Minibinder design against a Gemmatimonadota beta-D-galactosidase

The starting design is a 65-residue, four-helix minibinder that sits against strands and loops of a Gemmatimonadota beta-D-galactosidase, possibly a single domain of the enzyme. All structures and binding effects here are computed, not measured.

Target sequence: MILTTLADSGAYEGLGPRVAAGLRWLREMDPAIADGRHAIDGGEGFALVSTYQTGPSTEKRFESHRVYVDLQYVAAGHERILHAPVGEMTVETPYEAATDIVFYADPPFSSSLLMRPGDLAVFHPGDGHKPGCMAGGRHEVKKVVVKVALS

Starting design: MSREERLIEAMLDFLAQNLSPSLMAMAGRRFGDSAERLEDFMRRILRPKEREKLEEFLEEVRRRQ

Computed backbone of the complex, before any changes:
Amino acid sequence: MILTTLADSGAYEGLGPRVAAGLRWLREMDPAIADGRHAIDGGEGFALVSTYQTGPSTEKRFESHRVYVDLQYVAAGHERILHAPVGEMTVETPYEAATDIVFYADPPFSSSLLMRPGDLAVFHPGDGHKPGCMAGGRHEVKKVVVKVALS
Amino acid sequence: MSREERLIEAMLDFLAQNLSPSLMAMAGRRFGDSAERLEDFMRRILRPKEREKLEEFLEEVRRRQ
Repeated sequence: MILTTLADSGAYEGLGPRVAAGLRWLREMDPAIADGRHAIDGGEGFALVSTYQTGPSTEKRFESHRVYVDLQYVAAGHERILHAPVGEMTVETPYEAATDIVFYADPPFSSSLLMRPGDLAVFHPGDGHKPGCMAGGRHEVKKVVVKVALS
Repeated sequence: MSREERLIEAMLDFLAQNLSPSLMAMAGRRFGDSAERLEDFMRRILRPKEREKLEEFLEEVRRRQ
């Protein structure tokens, strides 16, 4: 797991060409980009733009992905994303290949990542994460998740 | 927008709000052309309490049509 800002993300382009392409797309993205799915040029991946309400962590689930690396960027609002290694968690809902997701029961310990506008988190398949958790109350967040295939 | 399209949108919004934006977007890509297929998928992955919450949500959506 990496926690950084989009402004400082150049330090992580060496992770691979697909990650570099995803980071470049985020830097060039229109701030007024519409919610929905957006292709990334050259077929390197895609972006998922969504607006949702944060809530108590008890209402959310830990998840991981097997095919894609997530570049999770907050465009507006804020949220907490909880993190734990997948090896420390118990599978609750088995992997669904159609959606590239597995859900876990809450682990006994996790880290809390405060995500504000401009913040960027990188999650690979070993990074269990619980997005959408509130900080100080329910708030709207605009989130961009770039998905690039694991090199 | 058709009745089926409104139902699909409501179910995808429920996924984003209550589970995961990644799940919402990936499910929309795979099942977003059929309310029946999307609902079948959701019943397979939702826990019983989440299914109950979904039914209440969809009843509210239908009432506002």

Helix 2 supplies much of the packing, against target Phe46, Leu48, Tyr52 and a loop bearing Ala98, Thr99, Ile101 and Phe103. Binder Gln17 and Ser20 add hydrogen bonds, while helices 3 and 4 form salt bridges with target Glu96 and Arg61. Each step mutates the template, meaning the best binder so far.

Step 1. Q17I, L19F, S20D and E50M replace Gln17, hydrogen-bonded to target Gln53 and Lys60; Leu19, grazing target Arg61 and Phe103; Ser20, hydrogen-bonded to target Glu63; and Glu50, paired with Arg61. The result is a much poorer predicted binder. It cannot be placed reliably, though aspartate beside Glu63 plausibly turns a hydrogen bond into repulsion.

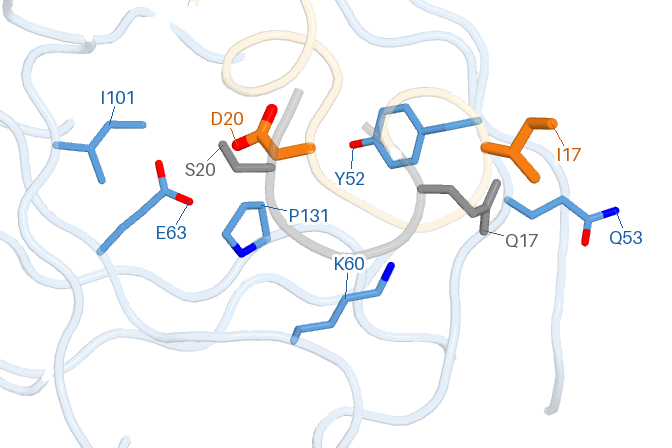
Q17I and S20D near target Gln53, Lys60 and Glu63, with old side chains gray, new ones orange and target residues blue. Each close-up shows one of several predicted models, with close polar atoms joined by dashes; the discussion ignores those that don't recur across predictions.

Step 2. P21S, R44M and R47K alter Pro21, resting on target Tyr52; Arg44, salt-bridged to target Glu96; and Arg47, beside target Arg61. The predicted loss is large. The binder shifts, losing that packing and salt bridge, while Lys47 still faces a like charge. Either missing contact could be responsible.

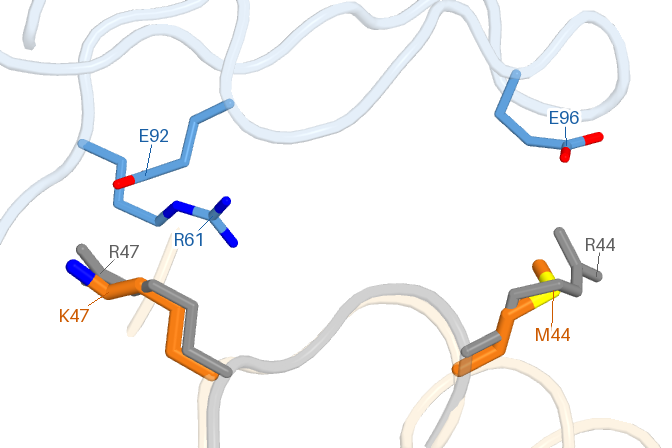
R47K and R44M with target Arg61, Glu92 and Glu96.

Step 3. A25V, F41L, R44K and R47E change residues touching target Leu48, Thr99, Glu96 and Arg61, respectively. This is a poorer predicted binder. Those contacts survive, and Glu47 now pairs with Arg61, but it also approaches target Glu92, which may offset the attraction.

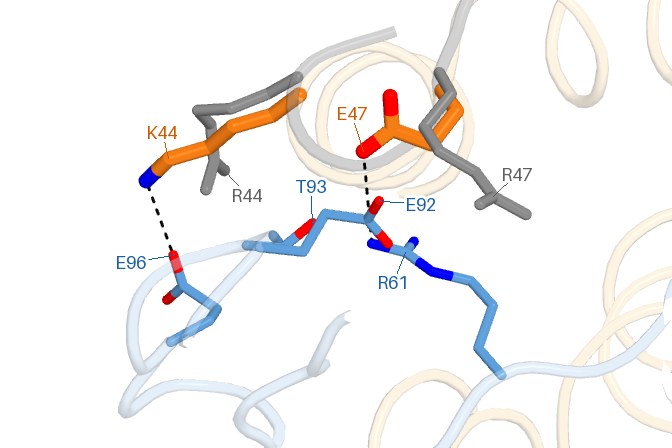
R47E and R44K with target Arg61, Glu92 and Glu96.

Step 4. S22D, R30K, R47M and E50Q affect Ser22, loosely facing target Glu63, His65, Asp70 and Lys147; Arg30, on target Ala98; and two neighbours of target Arg61. A predicted loss follows. Asp22 bonds with His65 and Lys147 but lies near both acids, and Gln50 forms no salt bridge. These costs may outweigh the new bonds.

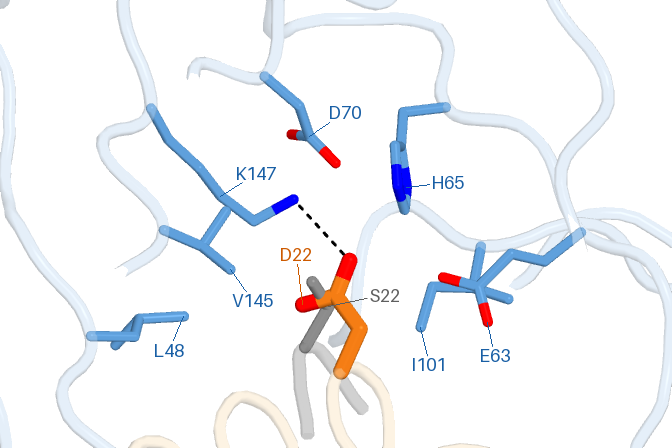
S22D among target Glu63, His65, Asp70 and Lys147.

Step 5. M26G removes a side chain lying against target Phe46 and Thr99, and E59R changes one with no lasting contact. The design is a better predicted binder and becomes the template. Gly26 hardly meets the target, but binder Leu19 now packs against target Arg61, and binder Ser22 bonds to target Lys147. Less bulk may let helix 2 settle, although neither mutation is tested alone.

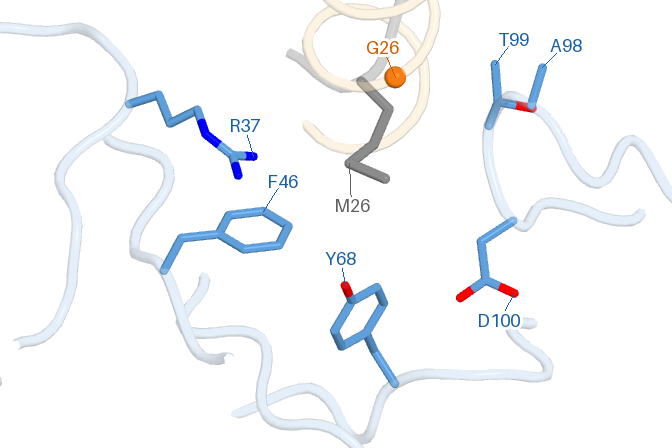
M26G with target Phe46, Ala98 and Thr99.

Step 6. R3K, D13R, R29H and L46F change three residues outside the interface and Arg29, which lies near target Arg37. The outcome is a large predicted loss. His29 finds no steady partner, and binder Gln17 loses its hold on target Thr51, Tyr52 and Gln53. That may matter, but the mutated sites offer no clear explanation.

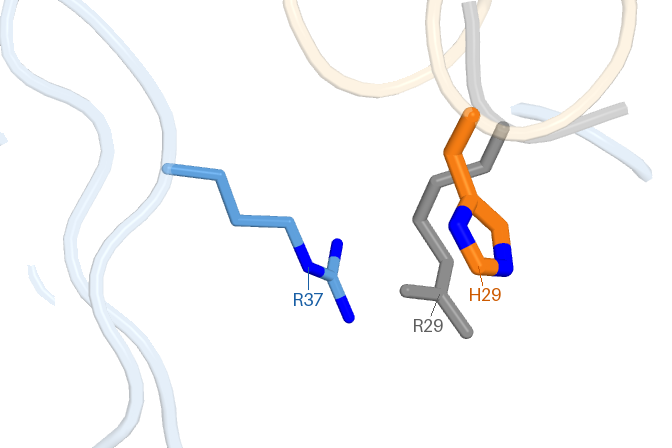
R29H with target Arg37.

Step 7. R30M, F41R and E50Q replace Arg30, on target Ala98; Phe41, on target Glu96 and Thr99; and Glu50, paired with target Arg61. They give a much poorer predicted binder. Met30 keeps its contact, but Arg41 and Gln50 only brush the target, and binder Arg44 loses its salt bridge. Phe41 may help seat helix 3 against the target loop.

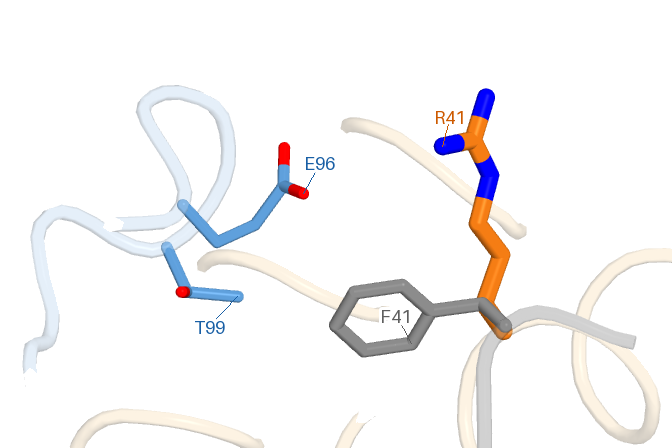
F41R with target Glu96 and Thr99.

Step 8. R29E reverses a charge near target Arg37, and R30P replaces a residue resting on target Ala98. Together they bring a predicted loss. Glu29 forms a salt bridge with Arg37 and Pro30 retains the packing, but binder Ala25 leaves target Leu48. Proline, lacking a backbone NH, may distort helix 2.

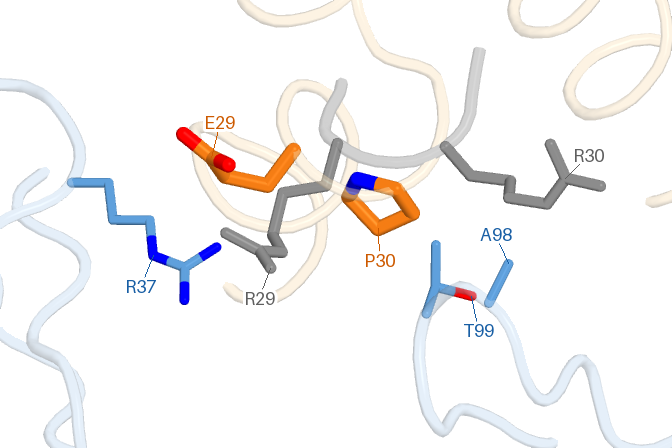
R29E and R30P with target Arg37, Ala98 and Thr99.

Step 9. R6E, L19V and R29H change Arg6, outside the interface; Leu19, against target Arg61 and Phe103; and Arg29, near target Arg37. A predicted gain makes this the template. Val19 keeps the packing and adds a backbone-to-backbone hydrogen bond with Arg61, perhaps because a shorter side chain allows a closer approach. His29 bonds to Arg37, unlike in step 6, so its role seems to depend on context.

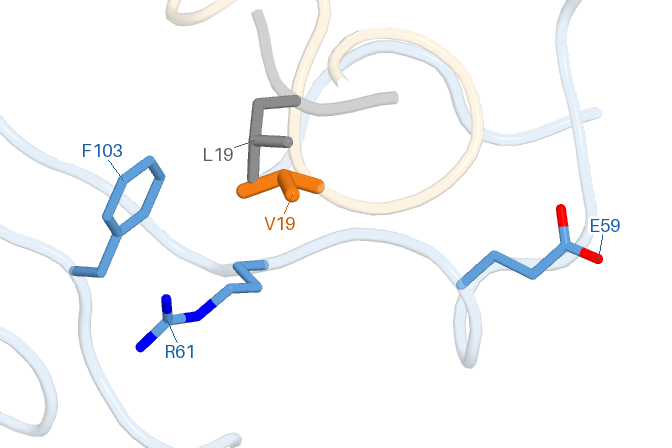
L19V with target Glu59, Arg61 and Phe103.

Step 10. E9D, P21A and M42A alter two residues without steady contacts and Pro21, nestled against target Tyr52, Pro131 and Gly132. The predicted loss is large. Ala21 keeps only Tyr52, and binder Ala16 and Val19 lose their backbone bonds to target Lys60 and Arg61. That loosening may contribute, as might a change in the binder's own packing from M42A.

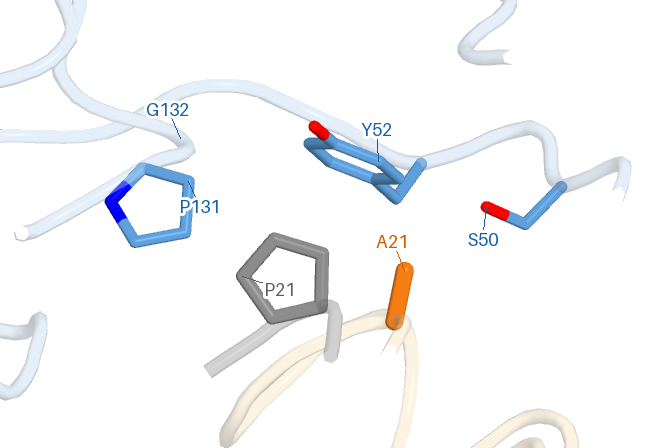
P21A with target Tyr52, Pro131 and Gly132.

Step 11. V19R and S20Y replace residues hydrogen-bonded to target Arg61 and Glu63, respectively, both also touching target Phe103. The variant is a far poorer predicted binder. Arg19 makes only glancing contacts, and Tyr20 bonds to Arg61 instead of Glu63. This turn probably has little room for long side chains.

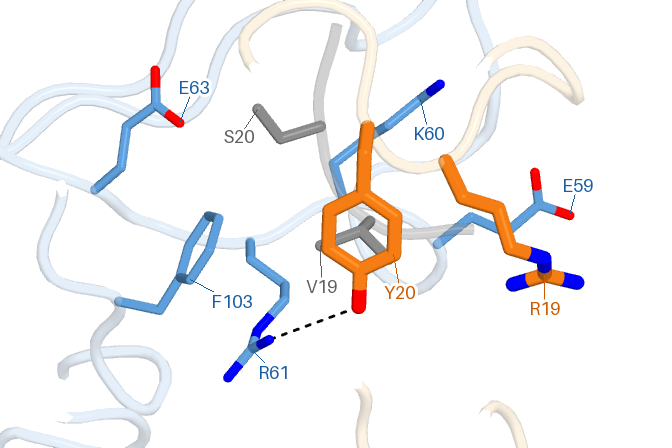
S20Y and V19R with target Arg61, Glu63 and Phe103.

Step 12. P21S and H29E change the proline against target Tyr52 and Pro131 and the histidine bonded to target Arg37. This yields a predicted loss. The binder shifts, Ser21 leaves Tyr52, and Glu29 forms no salt bridge. As in step 2, polar serine seems ill suited to packing against that ring.

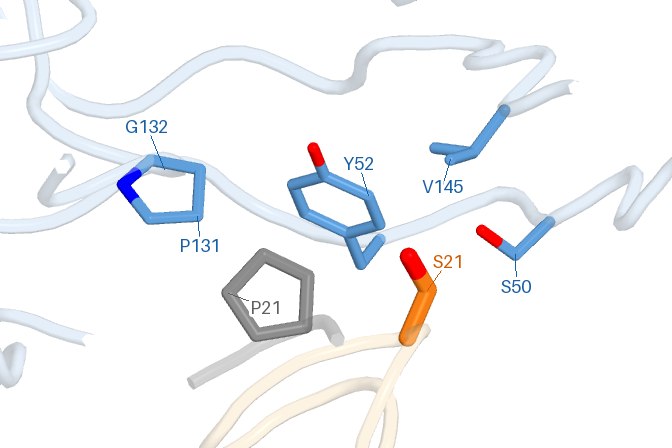
P21S with target Ser50, Tyr52 and Pro131.

Step 13. V19W, S20T, L23Y and M24Y enlarge residues contacting target Arg61, Glu63, Ile101 and Tyr52, respectively. A large predicted loss results. No dependable binding arrangement emerges, so crowding by three new aromatic side chains is only a plausible guess.

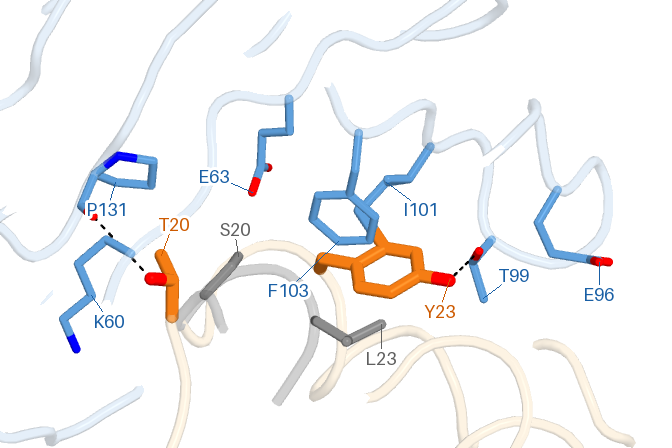
L23Y and S20T with target Glu63, Thr99, Ile101 and Phe103.

Step 14. A25M, H29Y, F41N and R47A replace Ala25, on target Leu48; His29, bonded to target Arg37; Phe41, on target Glu96 and Thr99; and Arg47, paired with target Glu92. The design is a much poorer predicted binder. All four new residues touch the target faintly or not at all, so the cost is probably shared.

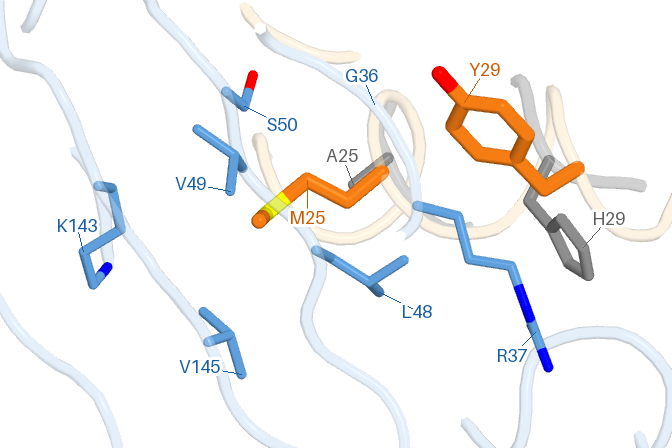
A25M and H29Y with target Arg37, Leu48 and Val145.

Step 15. P21A, L23V, M24A and F31Y alter Pro21 and Met24, both on target Tyr52; Leu23, on target Thr99, Ile101 and Phe103; and Phe31, on target Ala98. This is a better predicted binder and is carried forward as the template. Ala21 keeps Tyr52, Val23 keeps Ile101 and Phe103, Ala24 makes little contact, and Tyr31 meets Thr99. The binder shifts, giving up the backbone bonds of its Ala16 and Val19 while its Glu9 and Leu12 reach target Arg37. A slimmer helix 2 may permit this new seating; given step 10, P21A alone cannot be credited.

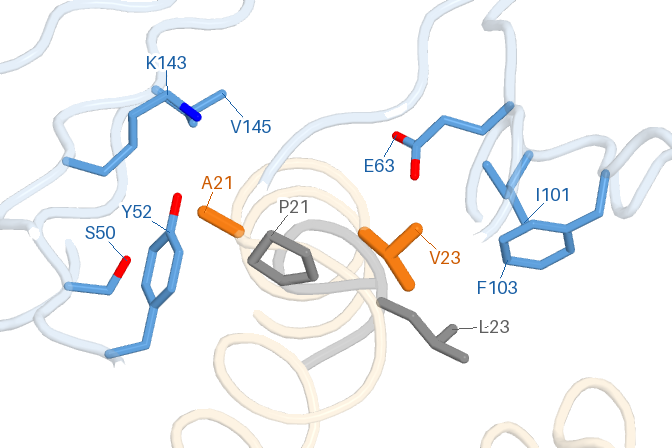
P21A and L23V with target Tyr52, Ile101 and Phe103.

Step 16. A16D and R44H replace Ala16, skimming target Ser50 and Tyr52, and Arg44, salt-bridged to target Glu96. There is a large predicted loss. Asp16 hydrogen-bonds to Ser50 and His44 to Glu96, but binder Glu9 and Leu12 leave target Arg37. The new hydrogen bonds apparently fail to make up for the lost salt bridges.

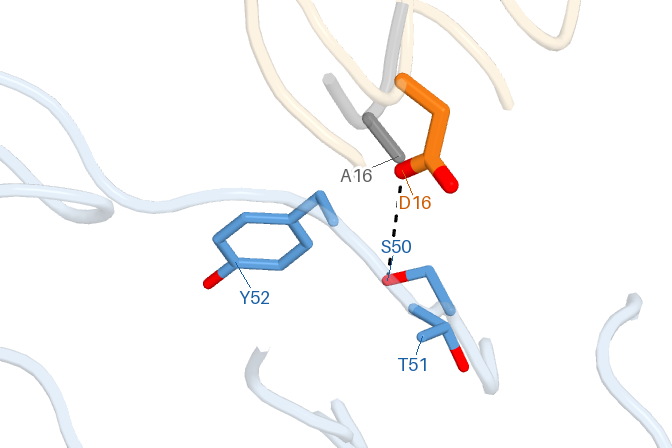
A16D with target Ser50, Thr51 and Tyr52.

Step 17. Q17S, G28E, R30F and Y31P change Gln17, engaging target Tyr52, Gln53 and Lys60; Gly28, whose backbone bonds to target Arg37; and two residues on target Thr99. They produce a far poorer predicted binder. Of the four, only Phe30 keeps firm contact, with target Ala98. Serine is probably too short to replace glutamine, and proline may disturb the helix.

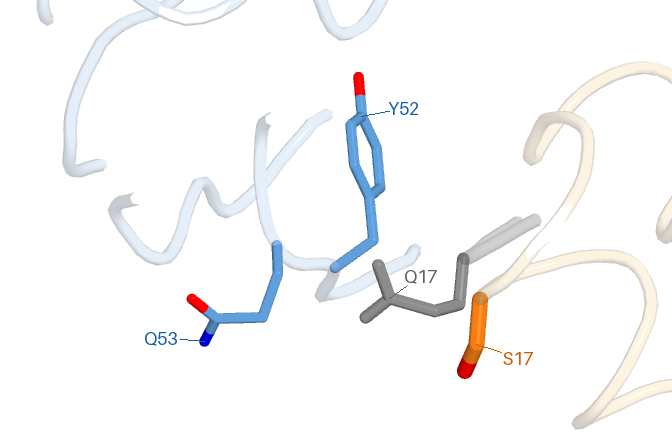
Q17S with target Tyr52 and Gln53.

Step 18. V19Q, H29Y and G32Q replace Val19, on target Phe103; His29, on target Phe46; and Gly32, whose backbone bonds to target Arg37. The predicted loss is large. Tyr29 retains its packing, but both glutamines merely graze the target. Position 19 likely needs a nonpolar side chain, and the loop may rely on glycine's flexibility.

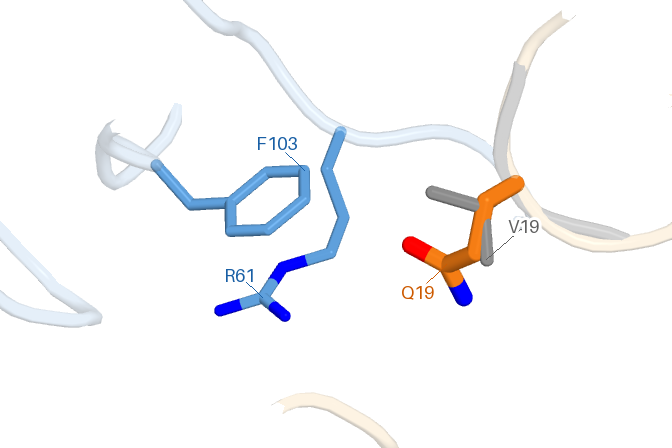
V19Q with target Arg61 and Phe103.

The best design comes from step 15 and carries R6E, L19V, P21A, L23V, M24A, M26G, R29H, F31Y and E59R. It is a far better predicted binder than the start, with a confidently modelled interface.

Final design: MSREEELIEAMLDFLAQNVSASVAAGAGHRYGDSAERLEDFMRRILRPKEREKLEEFLREVRRRQ

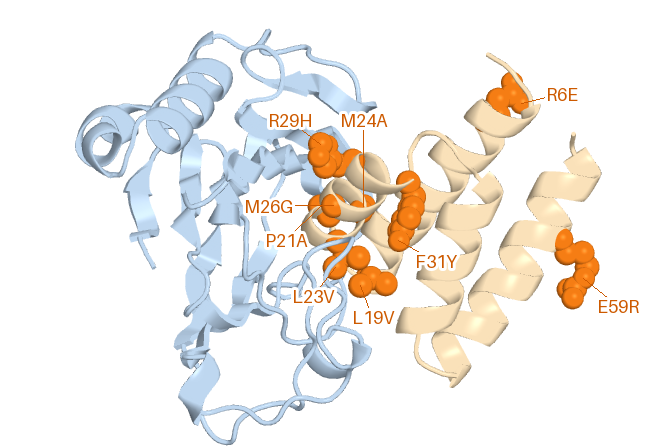
The final complex, with the target pale blue, the binder pale orange and side chains that differ from the start as orange spheres.

Because every step combines mutations, preferences at single positions are inferences. The predictions favor a compact binder face: Val19 and Val23 on target Phe103, Ala21 on target Tyr52, Ala25 on target Leu48, and small residues at 24 and 26. Around it they favor polar anchors: Gln17 to the backbone of target Gln53, Ser20 to target Glu63, and Ser22 to target His65, Asp70 and Lys147. Binder Phe41 and Arg44 hold the target loop at Thr99 and Glu96, while binder Glu9, Leu12 and the backbones of Gly28 and Gly32 engage target Arg37.

The predictions disfavor bulky residues at binder positions 19 and 20, acids at 20 and 22, serine at 21, proline at 30 or 31, and replacing Gln17, Phe41 or Arg44. They favor keeping these anchors seated over adding a salt bridge or hydrogen bond that displaces them.